The target is the EcoEI R protein C-terminal domain-containing protein from Photobacterium, possibly just one domain of it.

Target sequence: MNIILIARRLSRPCSTHGNDVILLSYLKTIKDELGVLAEEKKLSNLLKNEYENILNEIAGYEFMSEKERHLKFIGFGNRVESVVEQLINITT

Starting nanobody, numbered sequentially rather than by an antibody scheme: DVQLQASGGGSVQAGGSLRLSCVASQNLPRTTEVGWYRQVPGSQRERVALIMVTKEYYAGSVEGRFTISRDNAKNSIYLQMNNLKPEDSAVYYCRADYRREYWGQGTQVTVSS

The two are predicted to dock like this:
């Protein structure tokens, strides 16, 4: 599943996902696939910070209220897309 | 695959402290989500604390009293539990999530008033 598409769905106000189970599944998919992209690459400090911030924020989802989750995901799709594009462009 | 071994449970009086440990059978990447959950018989397992990379998250009922920590060199996850209350009595399970979900076998914590 394309994680940029998933992250963009999560960025919409009142996303179709009033169902926490579906949202948690999406967040886990984003986390796991970013992990694959980042695996064994040398990241610049800036990219490492951006990547790790996304991971920290995904983990915090379960401890947020529904209102906090809604506000948190504004712009999230753009941040994930930026990190994905940077990770893909790193040569070995 | 990865096996998690939990230990450190026991019986204490209210106000006491315990330190739980959870050892993984192999290295887990630093980006592995790790945490502690607890379950009272007849209830659903509830989240207690987790740590991702540098951020720690706590359930409101334990915030300020419990501290989760991680020692990657020892493949270990800890839960320091201070000022324990009878309501904290439960079986405590450690969890690690790196592409797959792994659970420890649980360790019993009993707090008497």
């Amino acid at each position: 599943m394309n994680i940029i598409l998933i992250a963009r769905r999560l960025s919409r106000p009142c996303s179709t996902h009033g169902n926490d189970v579906i949202l948690l599944s999406y967040l886990k998919t984003i986390k796991d696939e970013l992990g694959v992209l980042a695996e064994e690459k040398k990241l610049s400090n800036l990219l490492k910070n951006e990547y790790e911030n996304i991971l920290n924020e995904i983990a915090g989802y379960e401890f947020m209220s529904e209102k906090e989750r809604h506000l948190k995901f504004i712009g999230f799709g753009n941040r994930v897309e930026s990190v994905v594009e940077q990770l893909i462009n790193i040569t070995t | 695959d990865v096996q998690l071994q939990a230990s450190g449970g026991g019986s204490v009086q209210a106000g006491g402290s315990l330190r739980l440990s959870c050892v993984a059978s192999q290295n887990l990447p630093r980006t592995t989500e790790v945490g502690w959950y607890r379950q009272v018989p007849g209830s659903q397992r509830e989240r207690v604390a987790l740590i991702m990379v540098t951020k720690e998250y706590y359930a409101g009922s334990v915030e300020g009293r419990f501290t989760i920590s991680r020692d990657n060199a020892k493949n270990s996850i800890y839960l320091q539990m201070n000022n324990l209350k009878p309501e904290d009595s439960a079986v405590y399970y450690c969890r690690a999530d790196y592409r797959r979900e792994y659970w420890g076998q649980g360790t019993q914590v009993t707090v008497s008033s």

Every structure and change in binding described here is a prediction, not a measurement.

The first mutant combines T31Y in CDR1 with V53L in CDR2. The binder's Thr31 rests against the target's Tyr51 and Leu55, and Val53 against Glu52 and Leu55. Together the substitutions leave the predicted hold on the target tighter than at the start, so this mutant becomes the reference. Tyr31 keeps both contacts and adds packing and a hydrogen bond with Glu52, which Leu53 also touches. The longer side chains may reach the helix better, but this comparison cannot divide the credit.

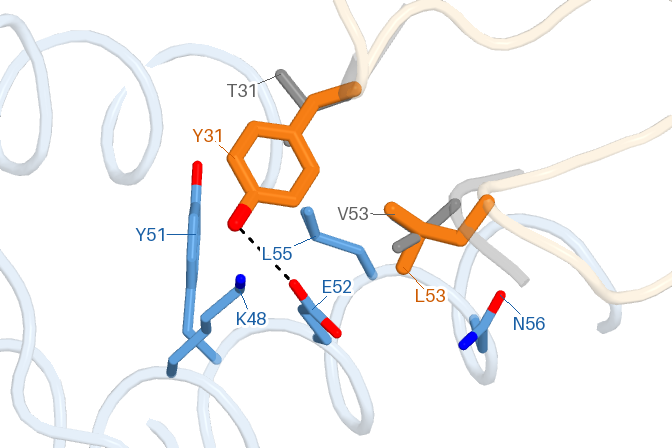
T31Y and V53L near the target's Tyr51, Glu52 and Leu55, with old side chains gray, new ones orange and target residues blue. These views use one predicted model apiece and draw its polar contacts as dashes; a bond that most other predictions lack is treated as absent in the text.

Y58W enlarges a CDR2 tyrosine that only grazes the target's Phe63. In summary, it is a large predicted setback. Trp58 still just brushes Phe63, and the binder's Glu33 gains contact with the target's Ala59. These contacts do not explain the loss.

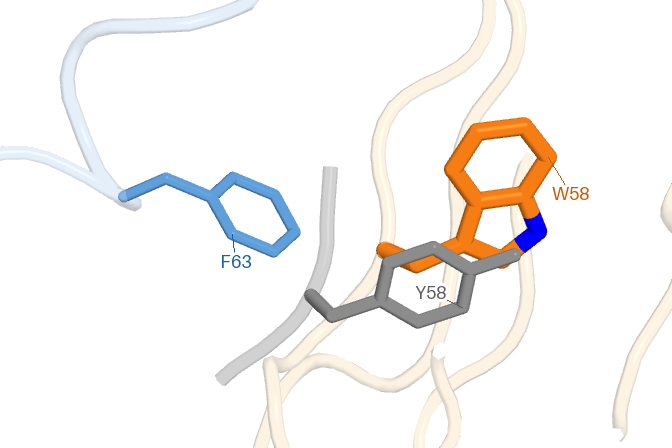
Y58W beside the target's Phe63.

L50R replaces a CDR2 leucine lying against the target's Ala59 and Phe63. This mutant is predicted to bind better and becomes the reference. Arg50 keeps both contacts, hydrogen bonds to the Ala59 backbone and forms a salt bridge with Glu62. Arginine probably suits this spot because its hydrocarbon stem can pack like leucine while its charged tip reaches polar partners. The binder's Tyr31 and Glu33 also pick up contacts with the target's Asp32 and Ala59, respectively.

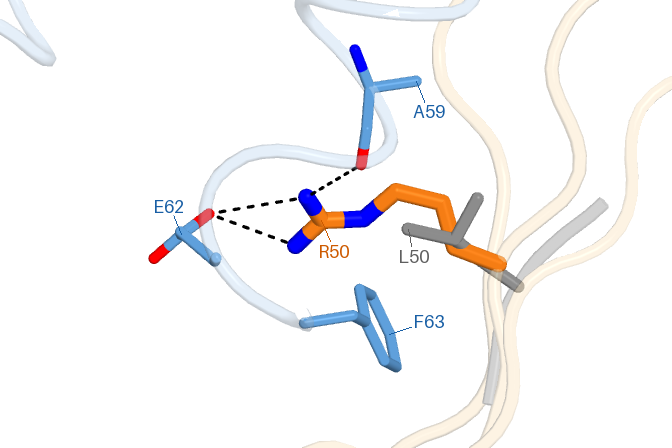
L50R with the target's Ala59, Glu62 and Phe63.

L53F puts an aromatic ring where the reference's leucine meets the target's Glu52 and Leu55. Predicted binding worsens sharply. The mutant cannot be placed on the target with confidence, so there are no new contacts to read. A rigid ring may be too bulky this close to the helix.

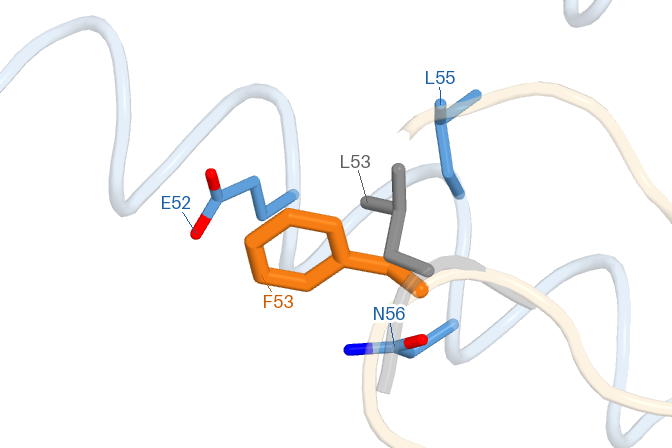
L53F near the target's Glu52, Leu55 and Asn56.

Y31I changes the CDR1 tyrosine, which in the current reference lies against the target's Asp32 and Gly35. It leaves the modelled hold far looser. No reliable binding arrangement emerges. Glycine leaves an exposed patch on a helix, and isoleucine may be too short to cover it as tyrosine does.

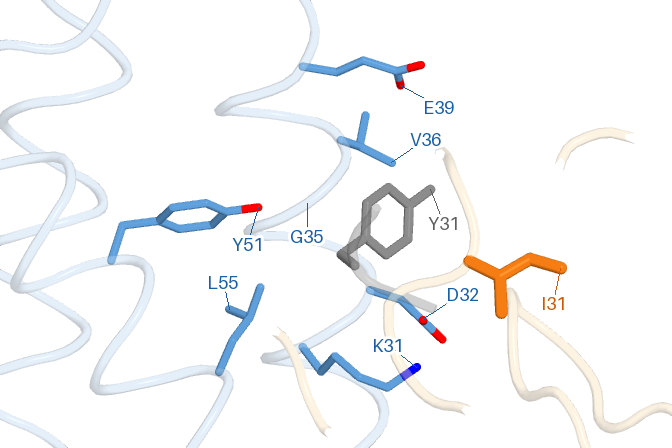
Y31I laid onto the reference pose, near the target's Asp32, Gly35, Tyr51 and Leu55.

Y31K exchanges the same tyrosine, over the target's Asp32 and Gly35, for a flexible, positive side chain. The predicted change is neutral, and the reference keeps Tyr31. Lys31 packs against the target's Tyr51 and Leu55 instead, while the binder's Arg47 loses its salt bridge to Glu62 and its Glu33 loses touch with the target's Lys31. Since lysine serves where isoleucine does not, reach may matter more than aromaticity.

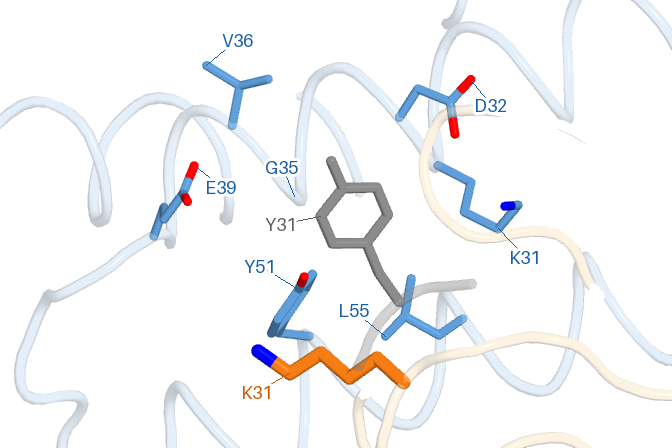
Y31K among the target's Asp32, Gly35, Tyr51 and Leu55.

Y58F removes the hydroxyl from the tyrosine that skims the target's Phe63. This mutant is expected to bind about as well as the reference and is not carried forward. Phe58 makes the same faint contact, suggesting that the hydroxyl contributes little.

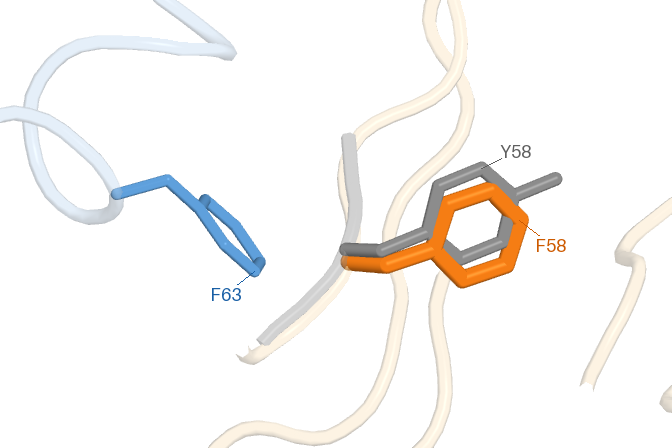
Y58F next to the target's Phe63.

L53H swaps the leucine against the target's Glu52 and Leu55 for a small polar ring. Computed binding falls steeply. As with phenylalanine, the position of the binder becomes uncertain. Both rings may fit poorly, and histidine also offers Leu55 a less hydrophobic partner.

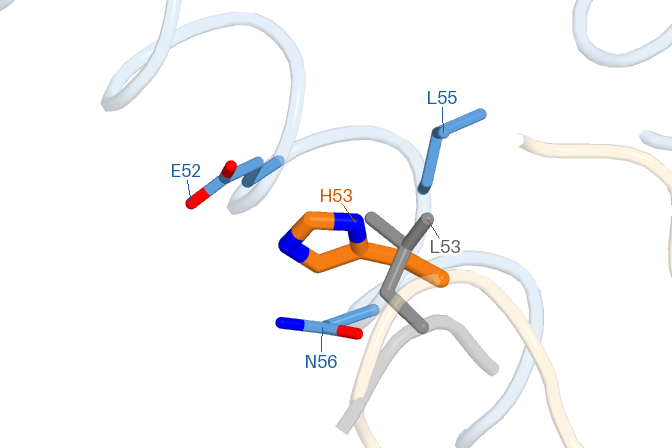
L53H with the target's Glu52, Leu55 and Asn56.

Y98N shrinks a CDR3 tyrosine in marginal contact with the target's Lys31 and Asp32. It leaves the predicted hold about as it was, and the reference stands. Asn98 grazes only Lys31, so the ring appears to have been doing little at the interface.

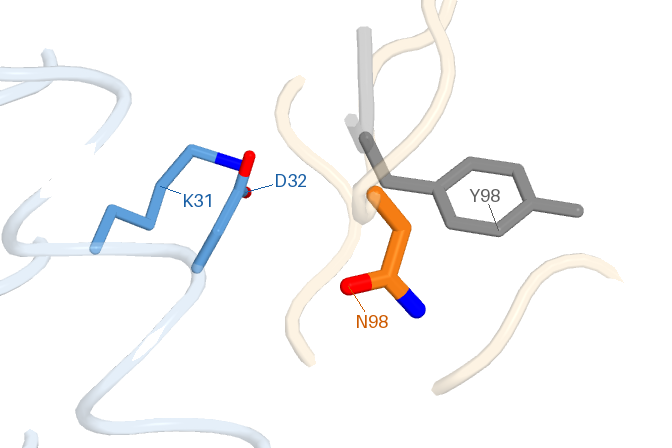
Y98N near the target's Lys31 and Asp32.

Y58P puts proline in place of the tyrosine at the fringe of the target's Phe63. The prediction amounts to a major setback. The model finds no dependable placement for the binder. Proline restricts the backbone and lacks an amide hydrogen, so it may distort the segment that presents the neighbouring Tyr57 to the target.

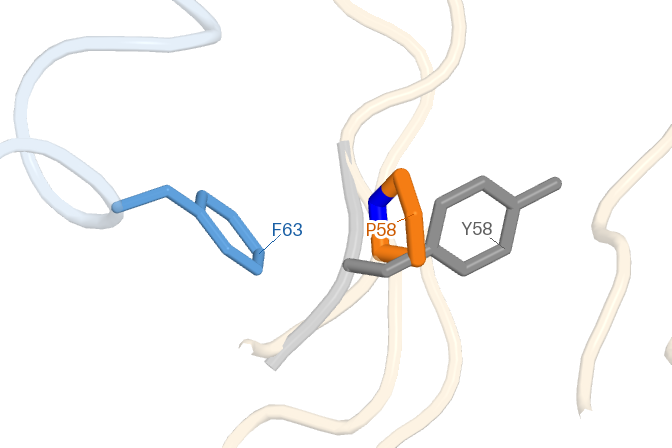
Y58P laid onto the reference pose, beside the target's Phe63.

D97Y removes a CDR3 aspartate that forms salt bridges with the target's Lys28 and Lys31, although it also sits near the like-charged Asp32. This mutant is predicted to bind much worse. Tyr97 retains packing on Lys28 and a backbone hydrogen bond to Lys31, but both salt bridges vanish, as does the contact between the binder's Glu33 and the target's Ala59. Pairing with the lysines seems to be worth more than relieving the repulsion from Asp32.

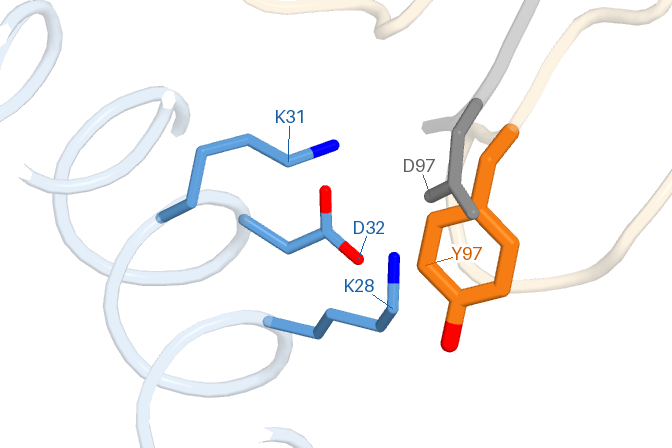
D97Y with the target's Lys28, Lys31 and Asp32.

L53I moves the branch point of the side chain that packs against the target's Glu52 and Leu55. Modelled binding worsens greatly. Ile53 keeps both contacts and even adds Asn56, but the binder's Tyr31 comes away from the target's Asp32. Branching next to the backbone may shift how the loops sit. Touching more residues does not necessarily mean a better fit.

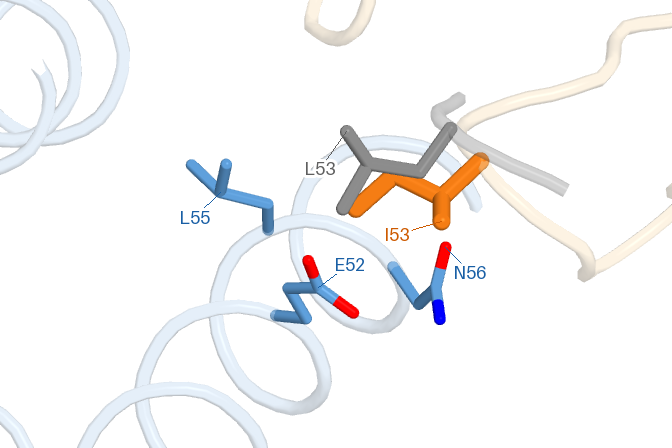
L53I against the target's Glu52, Leu55 and Asn56.

Y58D introduces a short acid where tyrosine lightly meets the target's Phe63. It leaves the expected hold much weaker. The complex has no trustworthy geometry. With phenylalanine tolerated but tryptophan, proline and aspartate all costly, a ring of tyrosine's size may be supporting the binder's own structure.

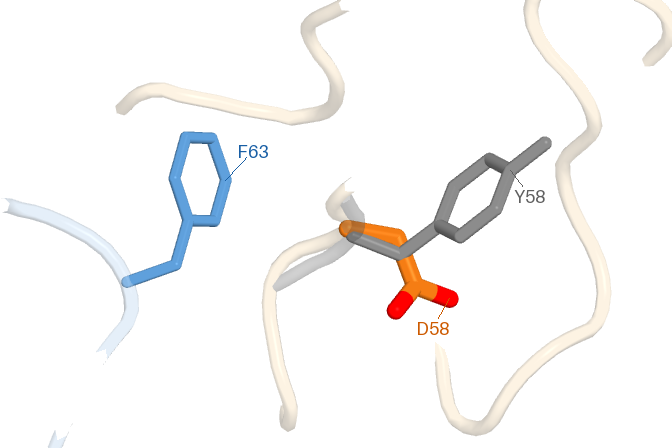
Y58D laid onto the reference pose, near the target's Phe63.

Y98L places an aliphatic side chain where tyrosine skirts the target's Lys31 and Asp32. The prediction is an improvement, and this mutant is the new reference. Leu98 touches those residues just as lightly, and the differences lie elsewhere. The target's Lys28 now forms its salt bridge with the binder's Glu33 instead of Asp97, and comes near the like-charged Arg50. The binder's Arg30 loses its bridge to Glu52. The gain may come from this rearrangement, though the contacts give no clear explanation.

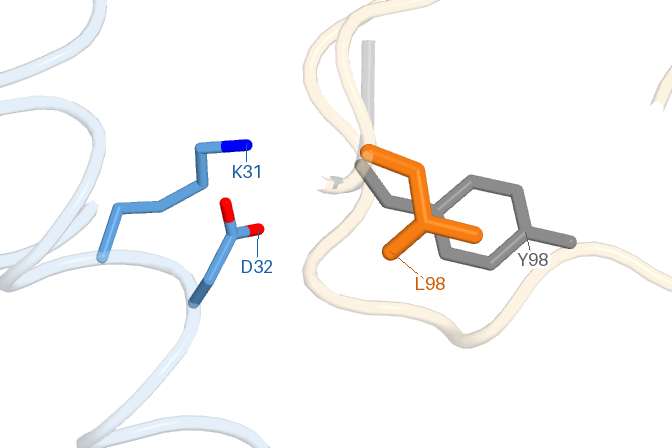
Y98L beside the target's Lys31 and Asp32.

Y58E and D97S come together in one mutant. Tyr58 grazes the target's Phe63, while Asp97 holds the target's Lys31 through a salt bridge and a backbone hydrogen bond. The pair is predicted to bind far worse. No convincing docked structure results. Either substitution could be responsible, since an acid at position 58 and removal of the charge at 97 have each been costly before.

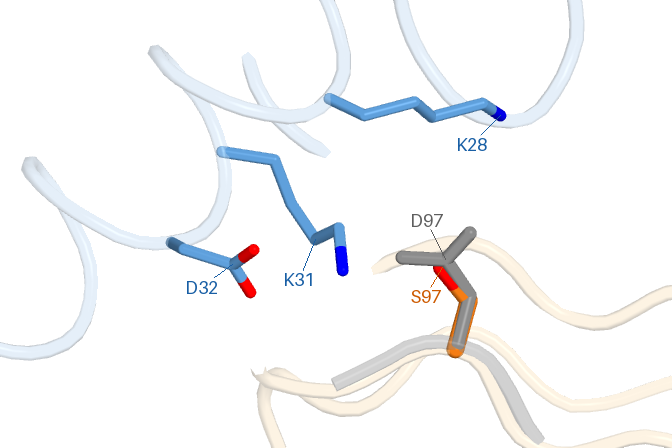
D97S laid onto the reference pose, with the target's Lys28, Lys31 and Asp32.

L98K adds a positive charge where leucine brushes the target's Lys31 and Asp32. Predicted binding drops substantially. Lys98 remains at the margin. The binder's Arg30 and Asp97 regain their bridges to Glu52 and Lys28, but its Glu33 and Met52 lose packing on Ala59 and Asn56, respectively. All the uncharged residues tried here fare better, so a charge near the target's Lys31 may be unwelcome.

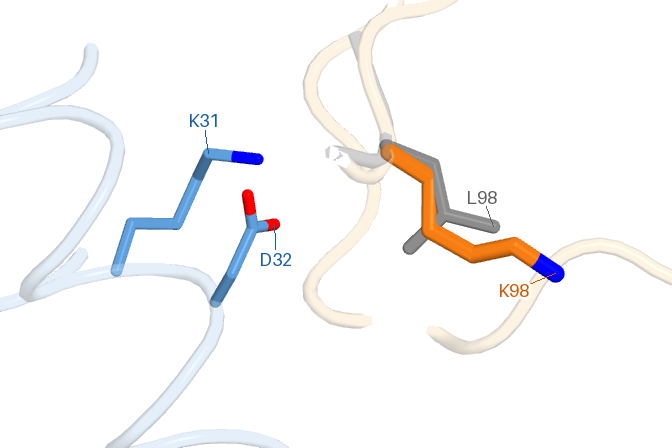
L98K near the target's Lys31 and Asp32.

Y31S and E33T alter CDR1 together. The binder's Tyr31 covers the target's Asp32 and Gly35, and its Glu33 bridges to Lys28 while packing on Lys31 and Ala59. The substitutions leave the computed hold far looser. Where the binder would sit is unclear. Both side chains become shorter and a charge is lost, so the blame cannot be assigned to one alone.

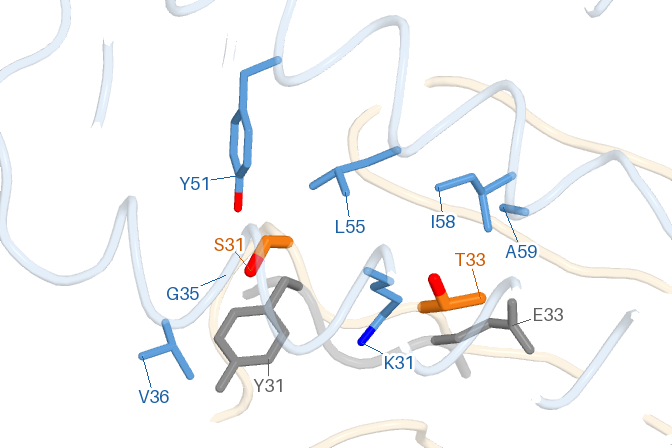
Y31S and E33T with the target's Lys31, Gly35, Leu55 and Ala59.

Y31T restores the starting threonine in place of the tyrosine on the target's Asp32 and Gly35. The predicted result is a severe setback. The model no longer settles on a credible complex. This single substitution shows that Tyr31 matters in the current reference, and it fits the idea that the position needs a long side chain.

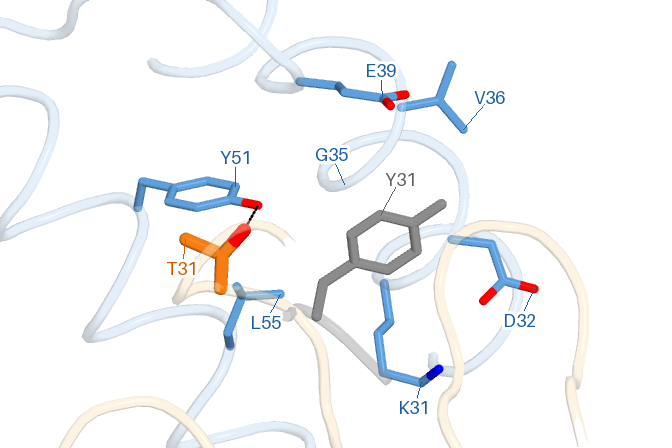
Y31T laid onto the reference pose, near the target's Asp32, Gly35, Tyr51 and Leu55.

E33L in CDR1 is paired with T54S in CDR2. The binder's Glu33 bridges to the target's Lys28 and packs on Lys31 and Ala59, whereas Thr54 has no consistent contact. This mutant is expected to bind much worse. Leu33 keeps the packing without the salt bridge, and Ser54 grazes Asn56. The binder's Glu101 takes over Lys28 and its Tyr31 and Arg99 gain contacts, but Arg50 loses both its hydrogen bond and its packing with Ala59. Losing the acid may unsettle Arg50, although T54S could also contribute.

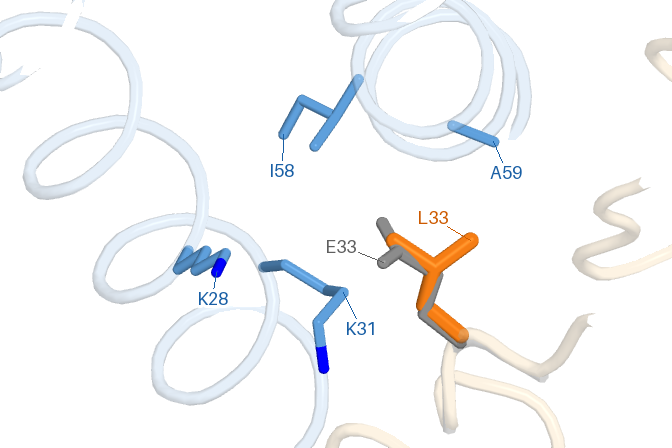
E33L with the target's Lys28, Lys31, Ile58 and Ala59.

The best design overall carries T31Y, L50R, V53L and Y98L. It is predicted to bind far better than the starting nanobody, with a confidently modelled interface.

Final sequence: DVQLQASGGGSVQAGGSLRLSCVASQNLPRYTEVGWYRQVPGSQRERVARIMLTKEYYAGSVEGRFTISRDNAKNSIYLQMNNLKPEDSAVYYCRADLRREYWGQGTQVTVSS

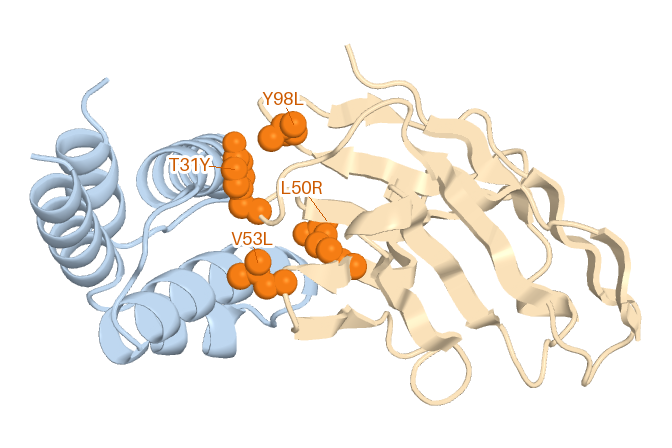
The final complex, with the target pale blue, the binder pale orange and the side chains that differ from the start as orange spheres.

The predictions favor a binder that spans two helical stretches of the target, Lys28 to Gly35 and Glu52 to Phe63. On the first, they favor acids facing the lysines, with the binder's Glu33 pairing with Lys28 and Asp97 with Lys31. Binder position 31 appears to need length: tyrosine covers the target's Asp32 and Gly35, and lysine does about as well through other contacts.

On the second stretch, they favor leucine at binder position 53 against Glu52 and Leu55, and arginine at 50, which packs on Ala59 and Phe63 while pairing with Glu62. The binder's Arg47, Met52, Lys55 and Tyr57 complete this side of the interface, and Arg99 makes a backbone hydrogen bond to Asp32 on the other, though none of these was varied. At the margins, the preference is for tyrosine or phenylalanine at 58 and leucine at 98.

The predictions argue against short side chains at binder position 31, rings or isoleucine at 53, tryptophan, proline or an acid at 58, and lysine at 98. They also argue against giving up the acid at 97 and, less certainly because it was never changed alone, the one at 33. Positions 58 and 98 show that even residues that hardly touch this target can strongly affect predicted binding.